# Mutating an antibody Fv against a Sporosarcina DUF4351 domain-containing protein

Target: MTLADQWREEGLQKGIEKGKQIGKEEALAEVAANQLTERFGKLPVDIKDAIMRADSIALGLLLSNIFRYESVEDVWKYIQ

Starting Fv (heavy chain H: and light chain L:, each numbered sequentially): VH: QVQLVQSGAEVKKPGASVKVSCKASGYTSNVPGITWVRQAPGQGLEWMGWIFSIIGLTNYAQRLQGRVTMTTDTSTSTAYMELRSLRSDDTAVYYCARISPDEEKGGIPIFDPWGQGTLVTVSS VL: DIQMTQSPSSLSASVGDRVTITCRASQSVRNKLNWYQQKPGKAPKLLISAASNLQSGVPSRFSGSGSGTDFTLTISSLQPDDFATYYCQQYGHFPHTFGQGTKLEIK

Here is the predicted structure of the unmutated complex.
């Protein structure tokens, strides 16, 4: 991890603490996109866009079921 | 159908803590999320937070942050809400509700069923 | 925080009446809105998910419509079992918020 990465990560954590209500849905969407990318590779644009628009409940359900997905297309059960 | 059964009413003094349980029964093989909502006497509903236990994710209402902890025990299909440093304005009925996906329509979360409620009275 | 404002706060109606209850969000919640019925001493009961999705076991006289900021719950022909308090709830933004409730009473 570079020093620049460490500073960026520290800034993100402070932003989350100070802006919890505003930033939580976007942070959760990034977690979901990263987890799906790690498992299935580069996400289709329509799926990535739908993840970034999803509410936190949809993202929580999506993530809670990620171990059952056979393909990235299974996300459509939880997002639109 | 899944049923949520909550622990019984409690009377507490200011400064104490309360831990309300919410046990899922019936066909309970998957309870991905639980939300907690409270209702002060004669008042409307107030969201407290939610938990998705499988992924270890919680989110609490900001004005309760630092005083509330939500947990689950998957071996007993039971969710818990602990509220610390109780005040008299924490007197309310506390409800749990299951969060699940709609089986037919994608992208629709279903907040059903609800527990029967747990009255917590905080009085000096 | 998104404020959810219900109208009216209370109303009186007779069996057989058509009843409408509105909910207005202070900013768009898209379709991320639920409707609940609550009777005294009982938990809320989910009627409508995602603005218009009628829940299983809920009578077809209940319907929901709207998107964005303006939402309506309609009871097409009021029955004795429908006298209760009704709440809307948005889940599109943190924190999740409820309307203040609409008490529907028998005339």
């Amino acid at each position: 991890m570079t020093l620049a990465d460490q500073w960026r990560e520290e800034g993100l954590q402070k932003g989350i603490e100070k802006g919890k209500q505003i930033g939580k849905e976007e942070a959760l969407a990034e977690v979901a996109a990263n987890q799906l990318t790690e498992r299935f590779g580069k996400l289709p644009v329509d799926i990535k866009d739908a993840i970034m628009r999803a509410d936190s409940i949809a993202l929580g359900l999506l993530l809670s079921n990620i171990f059952r997905y056979e393909s990235v297309e299974d996300v459509w059960k939880y997002i639109q | 159908q899944v049923q949520l059964v909550q622990s019984g009413a409690e009377v507490k003094k200011p400064g104490a803590s309360v831990k309300v349980s919410c046990k899922a029964s019936g066909y309970t093989s998957n309870v991905p999320g639980i939300t907690w909502v409270r209702q002060a006497p004669g008042q409307g509903l107030e969201w407290m937070g939610w938990i998705f236990s499988i992924i270890g994710l919680t989110n609490y209402a900001q004005r309760l942050q630092g005083r509330v902890t939500m947990t689950t025990d998957t071996s007993t299909s039971t969710a818990y809400m602990e509220l610390r440093s109780l005040r008299s304005d924490d007197t309310a009925v506390y409800y749990c509700a299951r969060i699940s996906p709609d089986e037919e329509k994608g992208g629709i979360p279903i907040f059903d069923p609800w527990g029967q409620g747990t009255l917590v009275t905080v009085s000096s | 925080d998104i404020q959810m404002t219900q109208s009216p706060s209370s109303l009186s109606a007779s069996v057989g009446d058509r009843v409408t209850i509105t909910c207005r969000a202070s900013q768009s919640v898209r379709n991320k809105l639920n409707w609940y019925q609550q009777k005294p001493g009982k938990a809320p009961k989910l009627l409508i998910s995602a603005a218009s999705n009628l829940q299983s076991g809920v009578p077809s006289r209940f319907s929901g419509s709207g998107s964005g900021t303006d939402f309506t719950l309609t009871i097409s022909s009021l029955q004795p079992d429908d006298f209760a308090t009704y709440y809307c709830q948005q889940y599109g933004h943190f924190p999740h918020t409820f309307g203040q409730g609409t008490k529907l009473e028998i005339k």

All structures and binding changes here were predicted by computation, and none was measured.

## Trial 1: H:Lys105Asn

Introducing H:Lys105Asn decreased the predicted affinity for the target. This CDR-H3 lysine had only grazed target Lys77, and asparagine found no lasting partner. Elsewhere, H:Ile99 lost contact with target Leu61. The cost may have come from a change in how the loop sat, and the mutation was dropped.

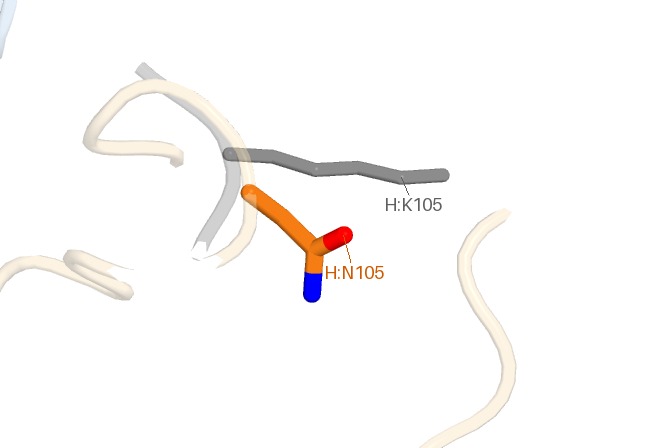
H:Lys105Asn, with the old binder overlaid on the new pose, the old side chain gray and the new one orange; target residues would be blue, but none is near enough to draw. Here and below, any dashes link polar atoms that lie close in one sampled model; a bond that most other predictions lack is treated as absent in the text.

## Trial 2: H:Gly107Asn

The predicted binding verdict for H:Gly107Asn: worsened. Asparagine kept this CDR-H3 position's backbone hydrogen bond to target Lys77 and added contact with target Tyr78. However, H:Gly106 lost its backbone hydrogen bond to target Gln80, and H:Ile99 left target Leu61. Glycine allows backbone angles that other residues resist, which the loop may have needed, so it stayed.

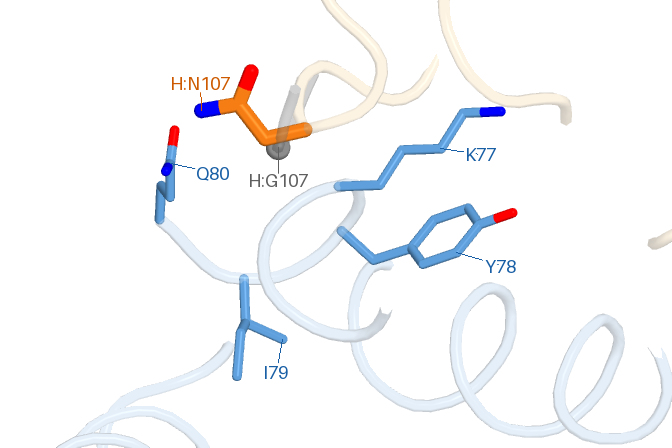
H:Gly107Asn near target Lys77, Tyr78 and Gln80, with the old binder overlaid on the new pose.

## Trial 3: H:Ser100Thr

So, H:Ser100Thr versus the parent sequence: the variant was predicted to bind tighter. Serine and threonine both just brushed target Leu61 from CDR-H3, and the gains appeared in CDR-H1. H:Ser29 formed a backbone hydrogen bond to target Arg68, H:Asn30 hydrogen-bonded to target Tyr78, and H:Val31 settled against target Ser64. Meanwhile, H:Pro32 and H:Ile99 lost contact with target Leu61.

Threonine's extra methyl group restricts the backbone and may have shifted how the neighboring loops met the target. This variant became the parent sequence.

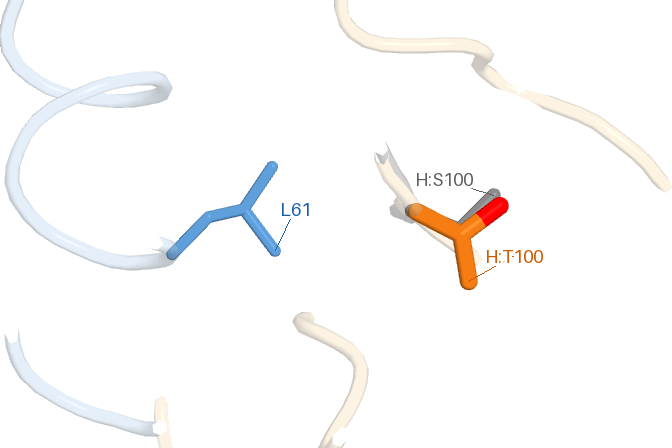
H:Ser100Thr beside target Leu61, with the old binder overlaid on the new pose.

## Trial 4: H:Ser29Val + H:Ile55Leu

H:Ser29Val + H:Ile55Leu was predicted to bind about as strongly as the parent sequence. Valine kept the CDR-H1 hydrogen bond to target Arg68, which used the backbone and needed no serine hydroxyl. In CDR-H2, leucine held on to target Leu63 but traded target Trp7 for Leu12 and Ser64, while H:Ile54 gained contact with target Phe67. Neither mutation was kept.

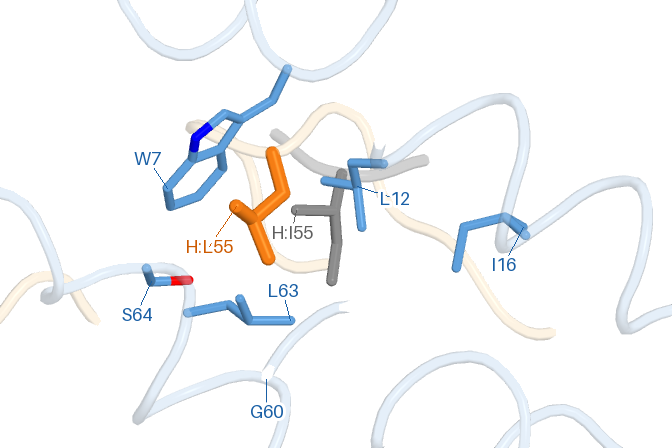
H:Ile55Leu in the double mutant, near target Trp7, Leu12, Leu63 and Ser64.

## Trial 5: H:Ile55Leu

The H:Ile55Leu substitution alone was roughly neutral for predicted affinity. Isoleucine had rested against target Trp7 and Leu63, whereas leucine reached Leu12, Ile16, Leu63 and Ser64. H:Val31 lost contact with target Phe67. This largely hydrophobic patch seemed to accept either isomer, and touching more residues brought no net benefit. The parent sequence stood.

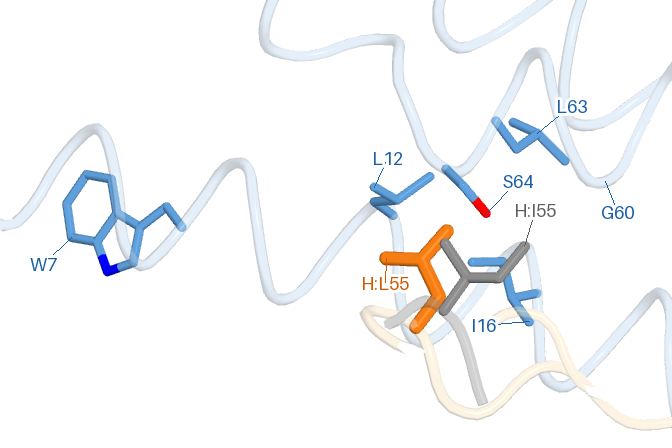
H:Ile55Leu among target Trp7, Leu12, Ile16, Leu63 and Ser64.

## Trial 6: H:Ile55Leu + L:Tyr91Thr

Introducing H:Ile55Leu + L:Tyr91Thr sharply decreased the predicted affinity. The CDR-L3 tyrosine had lain against target Asp55, which the shorter threonine hardly reached. The pose shifted, leaving H:Leu55 against target Glu9 and Leu12, and CDR-H1 lost its links to target Ser64, Arg68 and Tyr78. A new hydrogen bond from L:His96 to target Asp55 and renewed contact between H:Ile99 and target Leu61 did not compensate.

Since H:Ile55Leu alone had been neutral, losing the aromatic ring was the likelier cause. Both mutations were discarded.

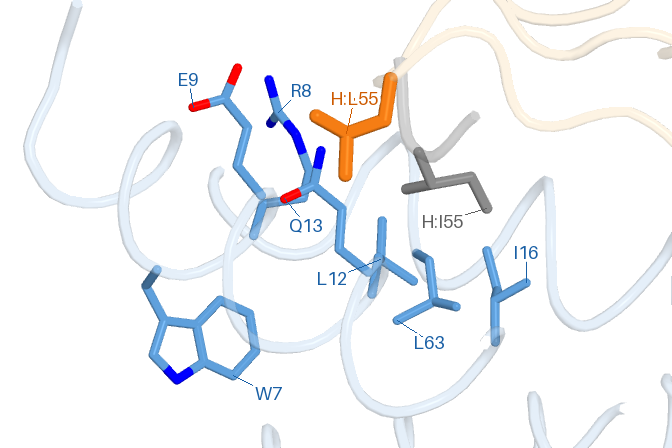
H:Ile55Leu in the double mutant, near target Trp7, Glu9, Leu12 and Leu63.

## Trial 7: H:Val31Ile

The predicted binding verdict for H:Val31Ile: worsened. Valine had nestled against target Ser64, Asn65 and Phe67, with a backbone hydrogen bond to Asn65. Isoleucine held none of these. H:Ser29 and H:Asn30 also lost their hydrogen bonds, and H:Ile55 left target Trp7, although L:Arg30 gained packing against target Arg53. One extra carbon was apparently too much for a snug site, so valine stayed.

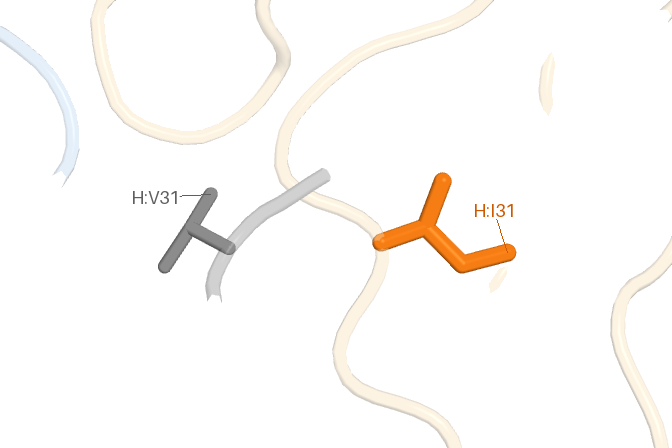
H:Val31Ile, with the old binder overlaid on the new pose and no target residue near enough to draw.

## Trial 8: H:Pro109Gly

So, H:Pro109Gly versus the parent sequence: the variant was predicted to bind far more weakly. The CDR-H3 proline had pressed against target Ile57, and with glycine the complex could not be modelled reliably. The swap removed both a hydrophobic ring and a backbone restraint, and either could have mattered. Proline was retained.

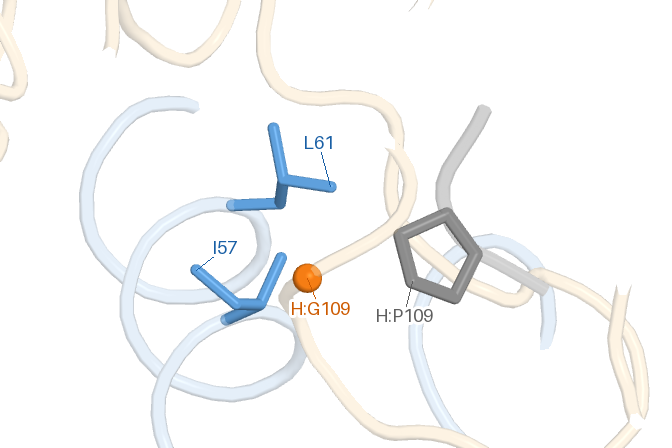
H:Pro109Gly near target Ile57 and Leu61, with the variant overlaid on the earlier design's pose.

## Trial 9: H:Phe52Asp

H:Phe52Asp was predicted to bind much less strongly than the parent sequence. This CDR-H2 phenylalanine had covered target Ile57, Gly60 and Leu61, where glycine's lack of a side chain leaves room for a ring on the helix surface. The aspartate variant had no trustworthy binding pose. Burying a small, charged group on that nonpolar surface would probably be costly, and the mutation was dropped.

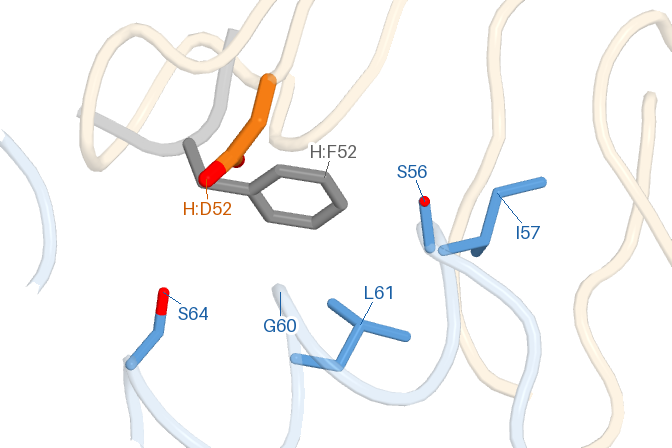
H:Phe52Asp near target Ile57, Gly60 and Leu61.

## Trial 10: H:Ile54Ala

The H:Ile54Ala substitution enhanced the predicted affinity. The CDR-H2 isoleucine had made no persistent contact with the target, and alanine only lightly touched target Ser64. So small a contact hardly explains the gain, though shedding unused bulk may have let the loop sit more comfortably. This variant became the parent sequence.

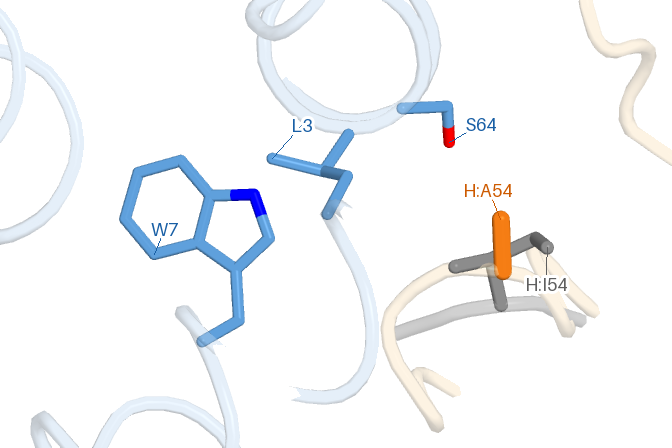
H:Ile54Ala near target Leu3, Trp7 and Ser64.

## Trial 11: H:Val31Thr

Introducing H:Val31Thr left the predicted affinity essentially unchanged. Threonine kept the contact with target Ser64 and the backbone hydrogen bond to target Asn65, but gave up valine's packing against target Asn65 and Phe67. Threonine is about the size of valine and isoleucine is larger, so size seemed to matter more here than polarity. The mutation was not carried forward.

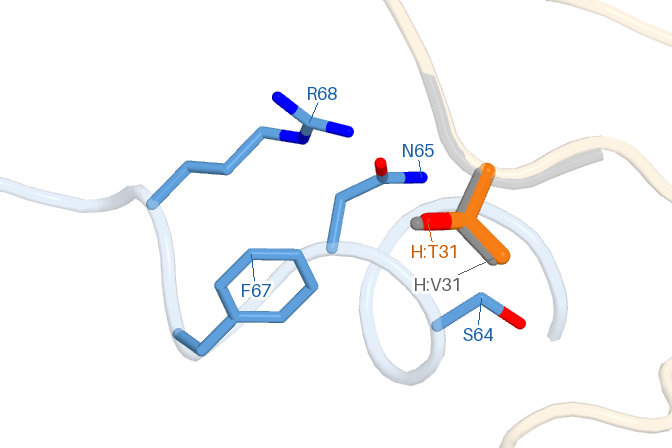
H:Val31Thr beside target Ser64, Asn65 and Phe67.

## Trial 12: L:Gln55Leu

The predicted binding verdict for L:Gln55Leu: steady. Neither residue at this CDR-L2 position engaged the target, so the added hydrophobic surface had no partner there. The parent sequence stood.

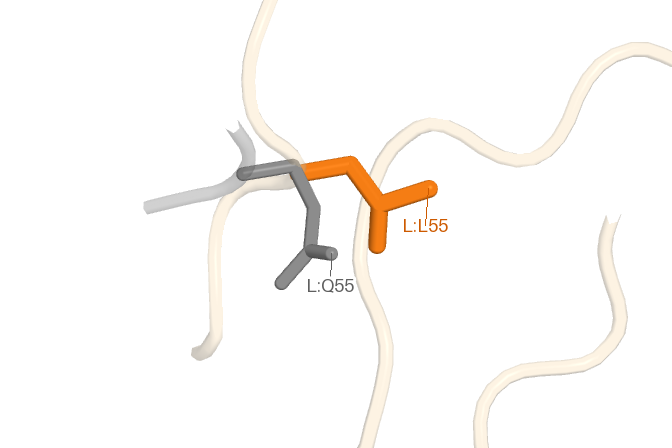
L:Gln55Leu, with no target residue near enough to draw.

## Trial 13: H:Asn30Thr + L:His96Leu

So, H:Asn30Thr + L:His96Leu versus the parent sequence: the variant was predicted to bind more weakly. The CDR-H1 asparagine had leaned on target Asn65 and hydrogen-bonded to target Tyr78, while threonine only skimmed target Asn65 and Arg68. In CDR-L3, leucine made looser contact with target Ile57 than histidine had.

H:Gly107 also lost its backbone hydrogen bond to target Lys77, although H:Glu103 gained contact with that lysine and H:Asn59 hydrogen-bonded to target Lys24. This trial could not separate the two mutations, and the pair was dropped.

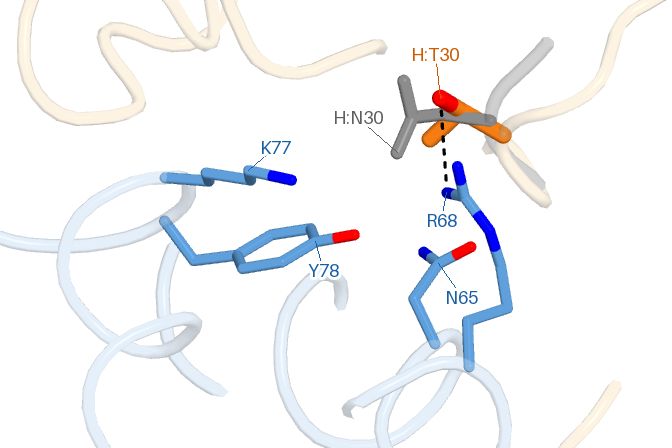
H:Asn30Thr in the double mutant, near target Asn65, Arg68, Lys77 and Tyr78.

## Trial 14: H:Val31Thr + L:His96Leu

H:Val31Thr + L:His96Leu was predicted to bind less strongly than the parent sequence. Threonine behaved as it had alone, keeping target Ser64 and the backbone bond to target Asn65. Leucine did sit against target Ile57 this time, but H:Ile99 lost that residue and L:Arg30 lost its hydrogen bond to the backbone of target Arg53. H:Glu103 again met target Lys77.

Because H:Val31Thr alone had been neutral, the loss pointed to L:His96Leu. Histidine's flat, polar ring may suit this spot better than a branched hydrocarbon. Neither mutation was kept.

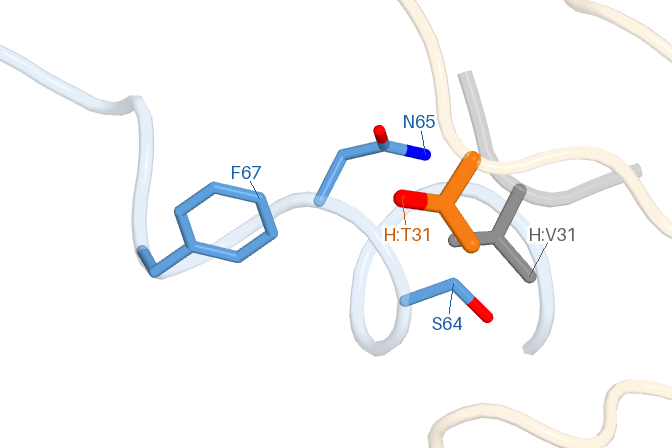
H:Val31Thr in the double mutant, beside target Ser64, Asn65 and Phe67.

## Trial 15: H:Asn30Thr + L:Pro95Gly

The H:Asn30Thr + L:Pro95Gly combination enhanced the predicted affinity. Threonine gave up the hydrogen bond to target Tyr78 and made only glancing contacts with target Asn65, Arg68, Lys77 and Tyr78. Neither proline nor glycine at the CDR-L3 position engaged the target, but neighboring L:Phe94 gained packing against target Ile16, Lys24 and Glu25. L:Arg30 also no longer had its positive charge close to that of target Arg53.

A more flexible CDR-L3 may have let the phenylalanine settle, but neither mutation was tried alone, so the credit belongs to the pair. Both entered the parent sequence.

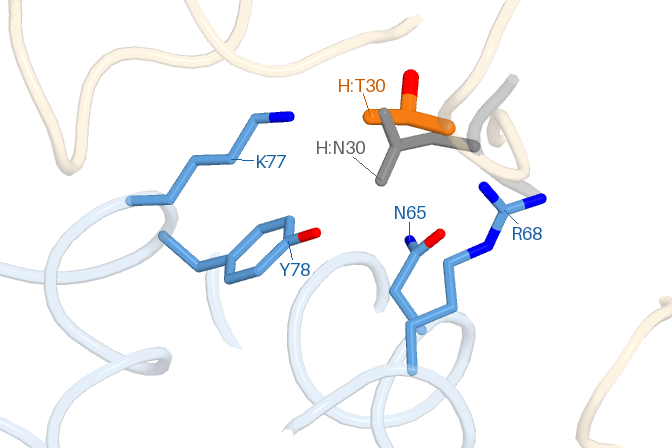
H:Asn30Thr in the double mutant, near target Asn65, Arg68, Lys77 and Tyr78.

## Trial 16: H:Val31Thr + H:Ile108Val

Introducing H:Val31Thr + H:Ile108Val left the predicted affinity about the same. Threonine again gave up packing against target Asn65 and Phe67, but added a further hydrogen bond to Asn65. In CDR-H3, valine lost isoleucine's faint contact with target Gln80. H:Gly106 and H:Gly107 lost their backbone hydrogen bonds, and L:Phe94 left target Ile16. The contacts do not fully explain why these losses cost so little. The pair was not kept.

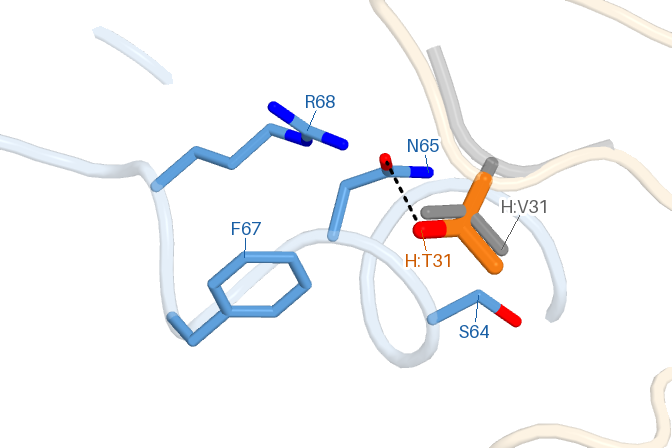
H:Val31Thr in the double mutant, beside target Ser64, Asn65, Phe67 and Arg68.

## The best design and what this target wants

The best design came from trial 15 and carried H:Asn30Thr + H:Ile54Ala + H:Ser100Thr + L:Pro95Gly. It was predicted to bind far better than the starting Fv, with a confidently modelled interface.

Final sequence: VH: QVQLVQSGAEVKKPGASVKVSCKASGYTSTVPGITWVRQAPGQGLEWMGWIFSAIGLTNYAQRLQGRVTMTTDTSTSTAYMELRSLRSDDTAVYYCARITPDEEKGGIPIFDPWGQGTLVTVSS VL: DIQMTQSPSSLSASVGDRVTITCRASQSVRNKLNWYQQKPGKAPKLLISAASNLQSGVPSRFSGSGSGTDFTLTISSLQPDDFATYYCQQYGHFGHTFGQGTKLEIK

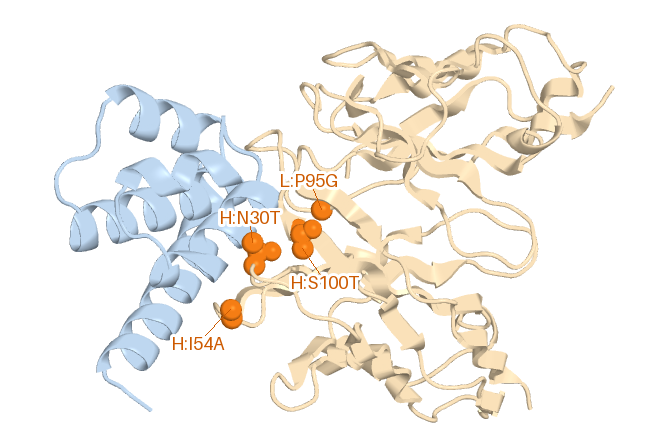
The final complex, with the target pale blue, the binder pale orange and the side chains that differ from the start shown as orange spheres.

The predictions favor hydrophobic and ring-shaped side chains around target Ile57, which was surrounded by H:Trp50, H:Phe52, H:Ile99, H:Pro109 and L:His96. H:Phe52 and H:Pro101 covered target Leu61, while H:Ile55, H:Leu57 and L:Phe94 shared the patch formed by target Leu12, Ile16, Leu28 and Leu63. Isoleucine and leucine served about equally at H:55.

At the polar edges, the models favor L:Tyr91 against target Asp55, alongside salt bridges from L:Lys32 to target Asp55 and from L:Arg30 to target Glu25. Backbone hydrogen bonds tied CDR-H1 to target Asn65 and Arg68, and CDR-H3 to target Lys77 and Gln80. The preferred side chains were valine-sized at H:31, alanine at H:54 and threonine at H:100, with H:Thr30 and L:Gly95 as a pair. The predicted gains all came from positions with modest or no direct contact.

Above all, the predictions argue against aspartate at H:52, glycine at H:109 and probably a small residue at L:91. They also disfavor extra bulk at H:31, asparagine at H:105 or H:107, and probably leucine at L:96.